# Substitutions in a minibinder against TsaE

The starting design was a 75-residue minibinder that laid its strands against a largely helical surface of the tRNA threonylcarbamoyladenosine biosynthesis protein TsaE from a Chloroflexota bacterium. All structures and binding outcomes described here were computed, not measured.

Target sequence: MERRSFVTTSPSATEALARRMGERLMPGTVVALVGELGSGKTCFTRGLCAGIGVSRQQVRSPSFAFVNEYVGKLVVVHIDLYRIEGVEPALELGVLDYLERASAGVAIIEWADRIAPLASDAWLTVSFSVLASRKREIALSSSAERLRKVICELEP

Starting design: RLRARIPKSGGSYNLILIRKDKKKPPEVLKFRADDQPLDPDGSVLVEVPDVDDPDDYRAYLIPPTGIALPVKLID

Structure prediction before any mutation:
Amino acid sequence: MERRSFVTTSPSATEALARRMGERLMPGTVVALVGELGSGKTCFTRGLCAGIGVSRQQVRSPSFAFVNEYVGKLVVVHIDLYRIEGVEPALELGVLDYLERASAGVAIIEWADRIAPLASDAWLTVSFSVLASRKREIALSSSAERLRKVICELEP
Amino acid sequence: RLRARIPKSGGSYNLILIRKDKKKPPEVLKFRADDQPLDPDGSVLVEVPDVDDPDDYRAYLIPPTGIALPVKLID
Repeated sequence: MERRSFVTTSPSATEALARRMGERLMPGTVVALVGELGSGKTCFTRGLCAGIGVSRQQVRSPSFAFVNEYVGKLVVVHIDLYRIEGVEPALELGVLDYLERASAGVAIIEWADRIAPLASDAWLTVSFSVLASRKREIALSSSAERLRKVICELEP
Repeated sequence: RLRARIPKSGGSYNLILIRKDKKKPPEVLKFRADDQPLDPDGSVLVEVPDVDDPDDYRAYLIPPTGIALPVKLID
């Protein structure tokens, strides 16, 4: 299990960190975002998408639609589970089928703890903690060997 | 006794079982391919307890890559 933590002091710092990670993501990666409302998950998502080459104007919260798809150098399947309460409703909406669709691209799951029983240790888990009004702790972890370098080599 | 065929790569797997009639909640079995015997084709068969009819279920596998794949339950 590879783990690293970062502290960011602004939304733009969070987005820049995520952009550097997005530049290094490989096809078949699932990024699981976990944290309280307003902790930086959507900001991080924008950064990830920018690193993949998806314009910031295209990236919107899919909470109304549950899922959005974008095309950069990789296809991005952006899943937001904010309004989905638990494993069974998520399965009924086809969350596993959307994850299968991301096999040639990247899946980004906001509120991934809503489906914690389904979660894989191989997902790139990004946990957000609010330290202060502009200060966040962002913790990365994965058991996947192919993500080790992404985590280890990410520049603050 | 029902089984699911998984690829021979090492690491942690989740097998997700969903009853089609929804009479019970989804079940998740977590296991490692390294701990299972290999078939001659290099795949691994994992026993699925408490499932007597494969036609009652949909099944998905989340391999160590993290991407969900539909799988068939077999005898």

On binder strand 2, I16 and I18 covered the target's L91, L96 and L118, while N14 hydrogen-bonded to the target backbone at L118 and A119. Y60 on strand 5 met target L96 and D97. Strand 6 ran from a backbone hydrogen bond between G66 and target W123 to a contact between P70 and target E100. Each mutant was compared with the parent sequence, meaning the best design up to that point.

## A68T

A68T produced a large increase in predicted affinity. The alanine on strand 6 had rested against target L96, whereas threonine contacted L99 and E100, suggesting that its larger, branched side chain filled this site better. Binder I62 also gained a contact with target S120, and T65 a backbone hydrogen bond to target R146. This mutant became the parent sequence.

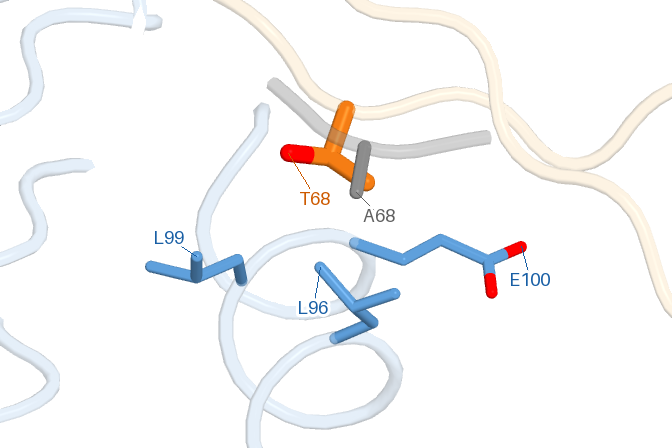
A68T beside target L96, L99 and E100, with the old side chain in gray, the new one in orange and target residues in blue. The close-ups each come from a single predicted structure, whose polar contacts are dashed; the description keeps to bonds found in a majority of the models.

## T65D

The T65D mutant underperformed in silico and was set aside. The loop residue kept its backbone hydrogen bond to target R146, but its new charge formed no salt bridge there. Binder N14 lost its bond to target L118.

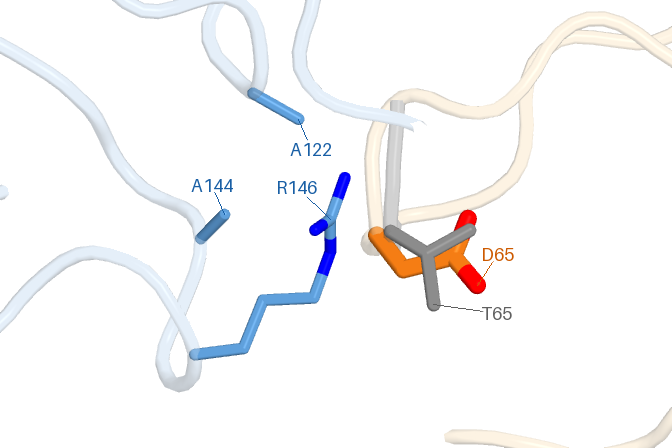
T65D with target A122, A144 and R146.

## K22R/G66V/P70R

K22R/G66V/P70R came out far behind in the prediction, and the mutant could not be placed reliably on TsaE. The original residues had engaged target E92, W123 and E100, respectively. Valine may have crowded the backbone bond that glycine made to W123, although its effect was not isolated.

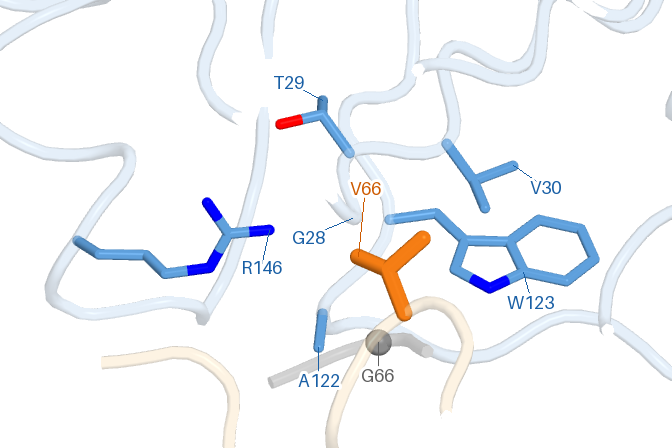
G66V among target G28, V30, W123 and R146.

## K22I/I62M/I67V

Predicted affinity decreased sharply with K22I/I62M/I67V. Isoleucine could not keep the salt bridge from loop residue K22 to target E92, while M62 and V67 retained contact with target S120 and G28. Binder N14 lost both bonds to the target backbone, which may have outweighed new contacts such as that of V67 with target S103.

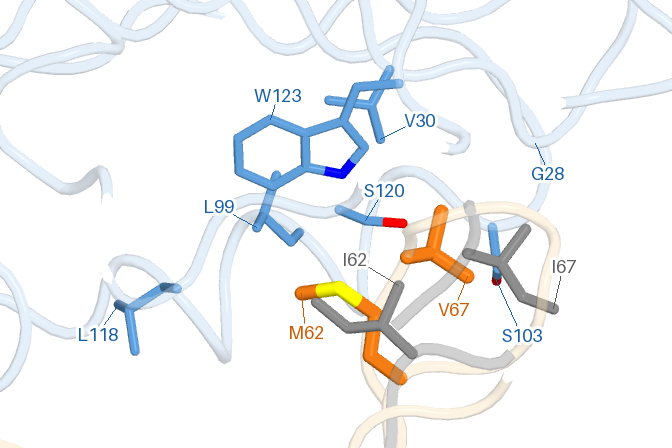
I67V and I62M near target G28, S103 and S120.

## I18N/K22R/P64K

I18N/K22R/P64K was predicted to be highly damaging and yielded no dependable binding mode. I18 had lain against target L91, a greasy partner that probably suited polar asparagine poorly. The two loop substitutions, near target E92 and A122, could also have contributed.

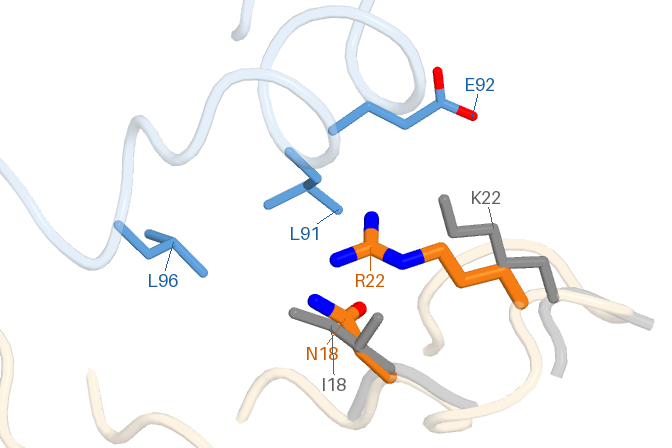
K22R and I18N, laid onto the parent's pose, with target L91, E92 and L96.

## Y60F

Y60F was predicted to be tolerated, and the parent sequence stayed as it was. Removing the hydroxyl eliminated a hydrogen bond to target D97, but the ring remained against L96. The ring therefore appeared to be the more useful part of this strand 5 residue.

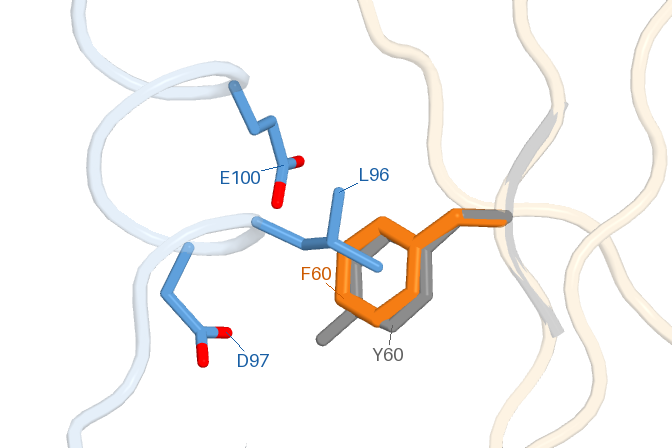
Y60F with target L96, D97 and E100.

## N14Q/I16V/I18L

The N14Q/I16V/I18L mutant underperformed by a wide margin in silico. The longer glutamine bonded to the target backbone at L118 but no longer at A119, and binder K22 lost its salt bridge. V16 and L18 still met the same target leucines, so strand 2 seemed to depend on side-chain length and shape as well as chemical class.

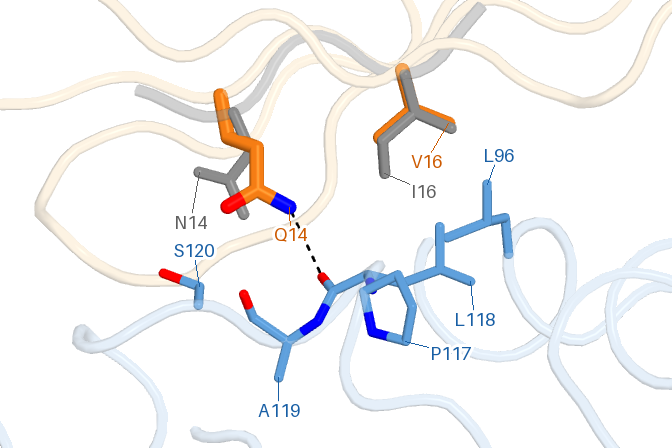
N14Q and I16V beside target L96, L118 and A119.

## I18A/P64Y/P70R

With I18A/P64Y/P70R, predicted affinity fell steeply. Alanine scarcely reached target L91, and Y64 remained at the fringe of the interface. R70 traded contact with target E100 for a salt bridge to D97, while binder N14 and K22 lost their links to target L118 and E92. Reduced hydrophobic cover at position 18 was one plausible cause.

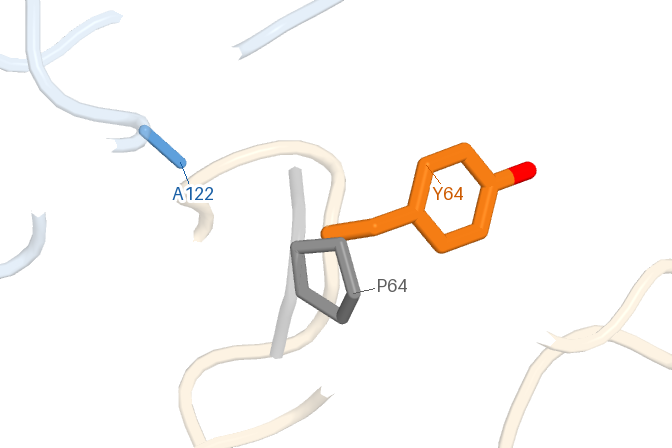
P64Y next to target A122.

## V28M/K30A/P64G

V28M/K30A/P64G finished far behind the parent sequence in the prediction, with no trustworthy placement on the target. V28 and K30 on strand 3 had only grazed target P117 to A119, and P64 was similarly peripheral, so the contacts explained little. Glycine in place of proline may have loosened the loop before strand 6.

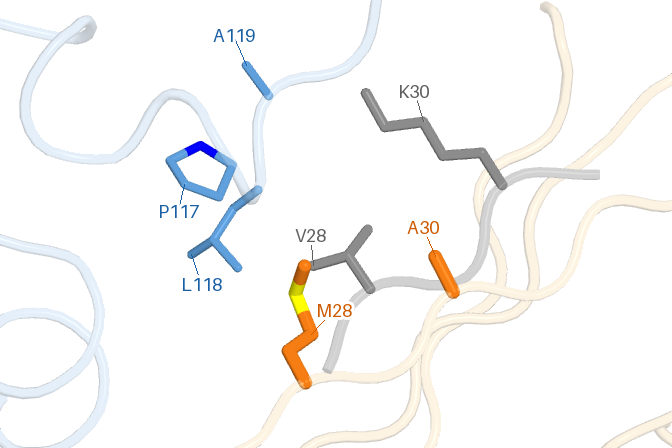
V28M and K30A, laid onto the parent's pose, with target P117, L118 and A119.

## I18F/R58Q/Y60M

I18F/R58Q/Y60M was predicted to be severely damaging, and its bound position was uncertain. The substitutions enlarged the side chain facing target L91, removed the charge that had paired with target D97, and took the aromatic ring away from target L96. Any of these could have disrupted the fit.

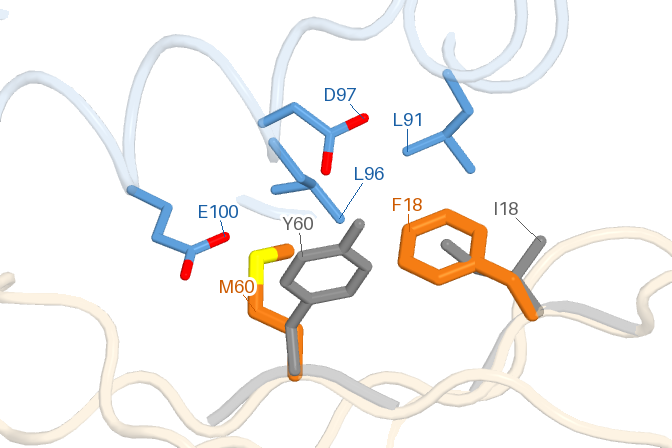
Y60M and I18F, laid onto the parent's pose, with target L91, L96, D97 and E100.

## K8A

K8A left predicted affinity essentially unchanged and was not carried forward. Neither lysine nor alanine made a lasting contact with TsaE from this loop.

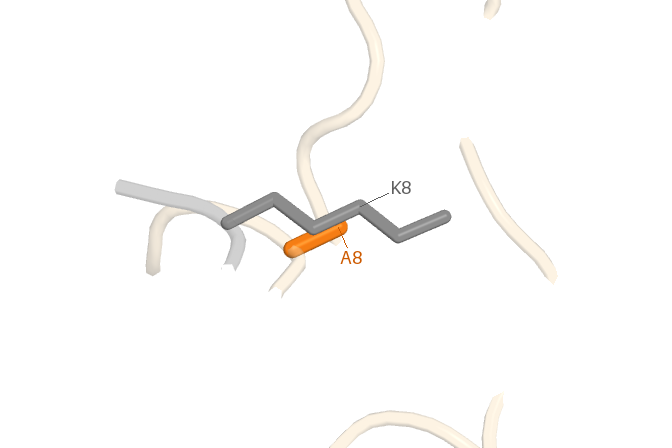
K8A, with no target residue near enough to be drawn.

## K23N/Y60F/P63T

The K23N/Y60F/P63T mutant outperformed the parent sequence in silico and replaced it. F60 lay against target L96 and D97, N23 stayed off the interface, and T63 only brushed target S120 and A122. Binder T65 gained packing against target R146, while N14 lost its bond to target L118 and K22 its salt bridge, so neither interaction seemed essential. Because Y60F alone had been neutral, the gain probably involved K23N or P63T.

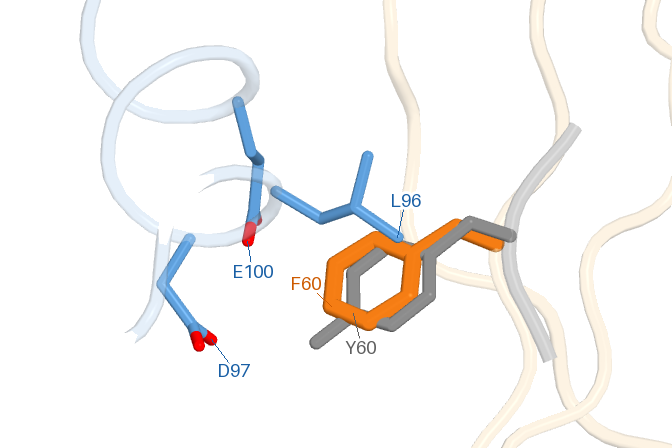
Y60F facing target L96, D97 and E100.

## A4I/V51A/A59G

A4I/V51A/A59G was predicted to be advantageous and became the new parent sequence. These positions, in strand 1, a loop and strand 5, made no persistent target contact before or after. However, binder N14 regained its bond to target L118, and I16 extended to target L91. A small adjustment within the binder's fold may have seated strand 2 better.

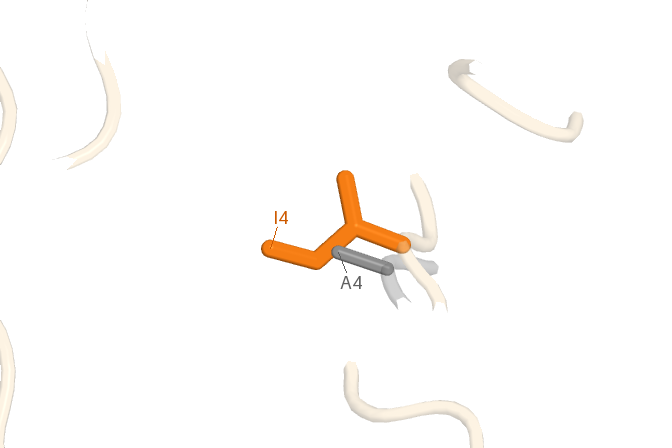
A4I, with no target residue within drawing range.

## Q36R/L61V/T65D

Q36R/L61V/T65D came out behind in the prediction. Positions 36 and 61 stayed clear of TsaE, but D65 pressed against target R146, whereas threonine had only skimmed G28 and A122. The binder shifted, bringing its I18 and V28 onto target L118 at the expense of both N14 hydrogen bonds and the contact between I16 and target L91.

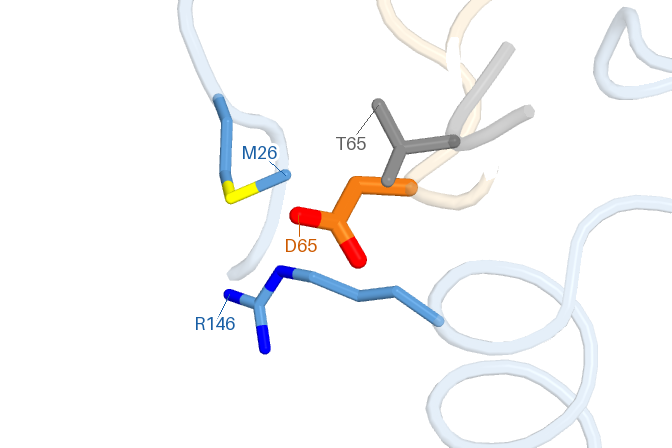
T65D with target M26 and R146, the parent laid onto the mutant's pose.

## T65D in the updated parent sequence

On its own, T65D again decreased predicted affinity. Aspartate met target R146, the binder moved, and the same N14 and I16 interactions disappeared, despite new contacts from binder I18 and K30. This substitution was thus sufficient to reproduce the preceding losses, perhaps because attraction to the arginine drew the binder out of position.

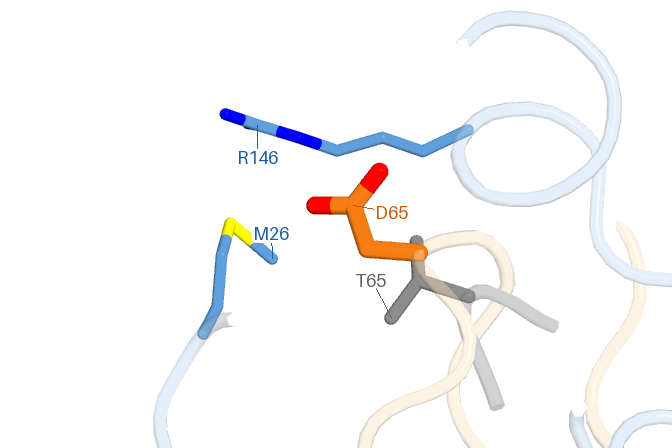
T65D near target M26 and R146, with the parent superimposed on the new pose.

## P25L/V28L/P70K

P25L/V28L/P70K came out level in the prediction and was not retained. L25 remained marginal to target E88, while L28 made fuller contact with target P117 and L118. K70 stayed against target E100 and added a salt bridge to D97. Binder N14 lost its bond to target L118, possibly offsetting these gains.

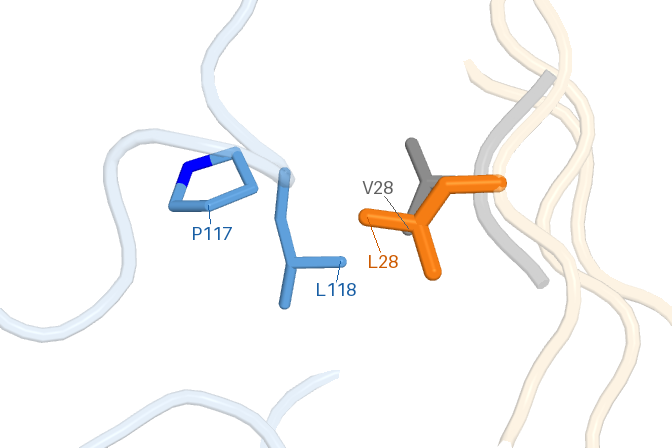
V28L beside target P117 and L118.

## A4I/K23N/V51A/A59G/Y60F/P63T/A68T

The best design overall carried these seven substitutions. It came out far ahead of the starting design in the prediction, with a confidently modelled interface.

Final design: RLRIRIPKSGGSYNLILIRKDKNKPPEVLKFRADDQPLDPDGSVLVEVPDADDPDDYRGFLITPTGITLPVKLID

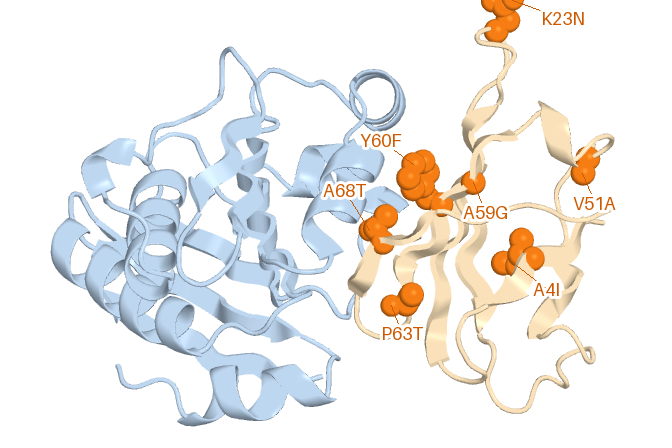
The final complex, with TsaE in pale blue, the binder in pale orange and side chains that differ from the start as orange spheres.

## What the predictions favored

The predictions favored hydrophobic cover over target L91, L96 and L118, supplied by binder isoleucines at 16 and 18 and an aromatic ring at 60, whose hydroxyl was dispensable. Around this patch, binder N14 bonded to the target backbone at L118 and A119, R58 paired its positive charge with target D97, and G66 made a backbone bond to target W123. Threonine at 68, against target L99 and E100, was the only substitution that increased predicted affinity by itself.

Aspartate at binder position 65 was the clearest thing to avoid. Every mutant that altered N14, I16, I18, R58, P64 or G66 also fell far behind, although always with other substitutions present. Extra contacts at binder positions 28 and 70 brought no net benefit in the combinations tried. Overall, the predictions favored keeping the asparagine and both isoleucines of strand 2 in place and filling the strand 6 site with threonine.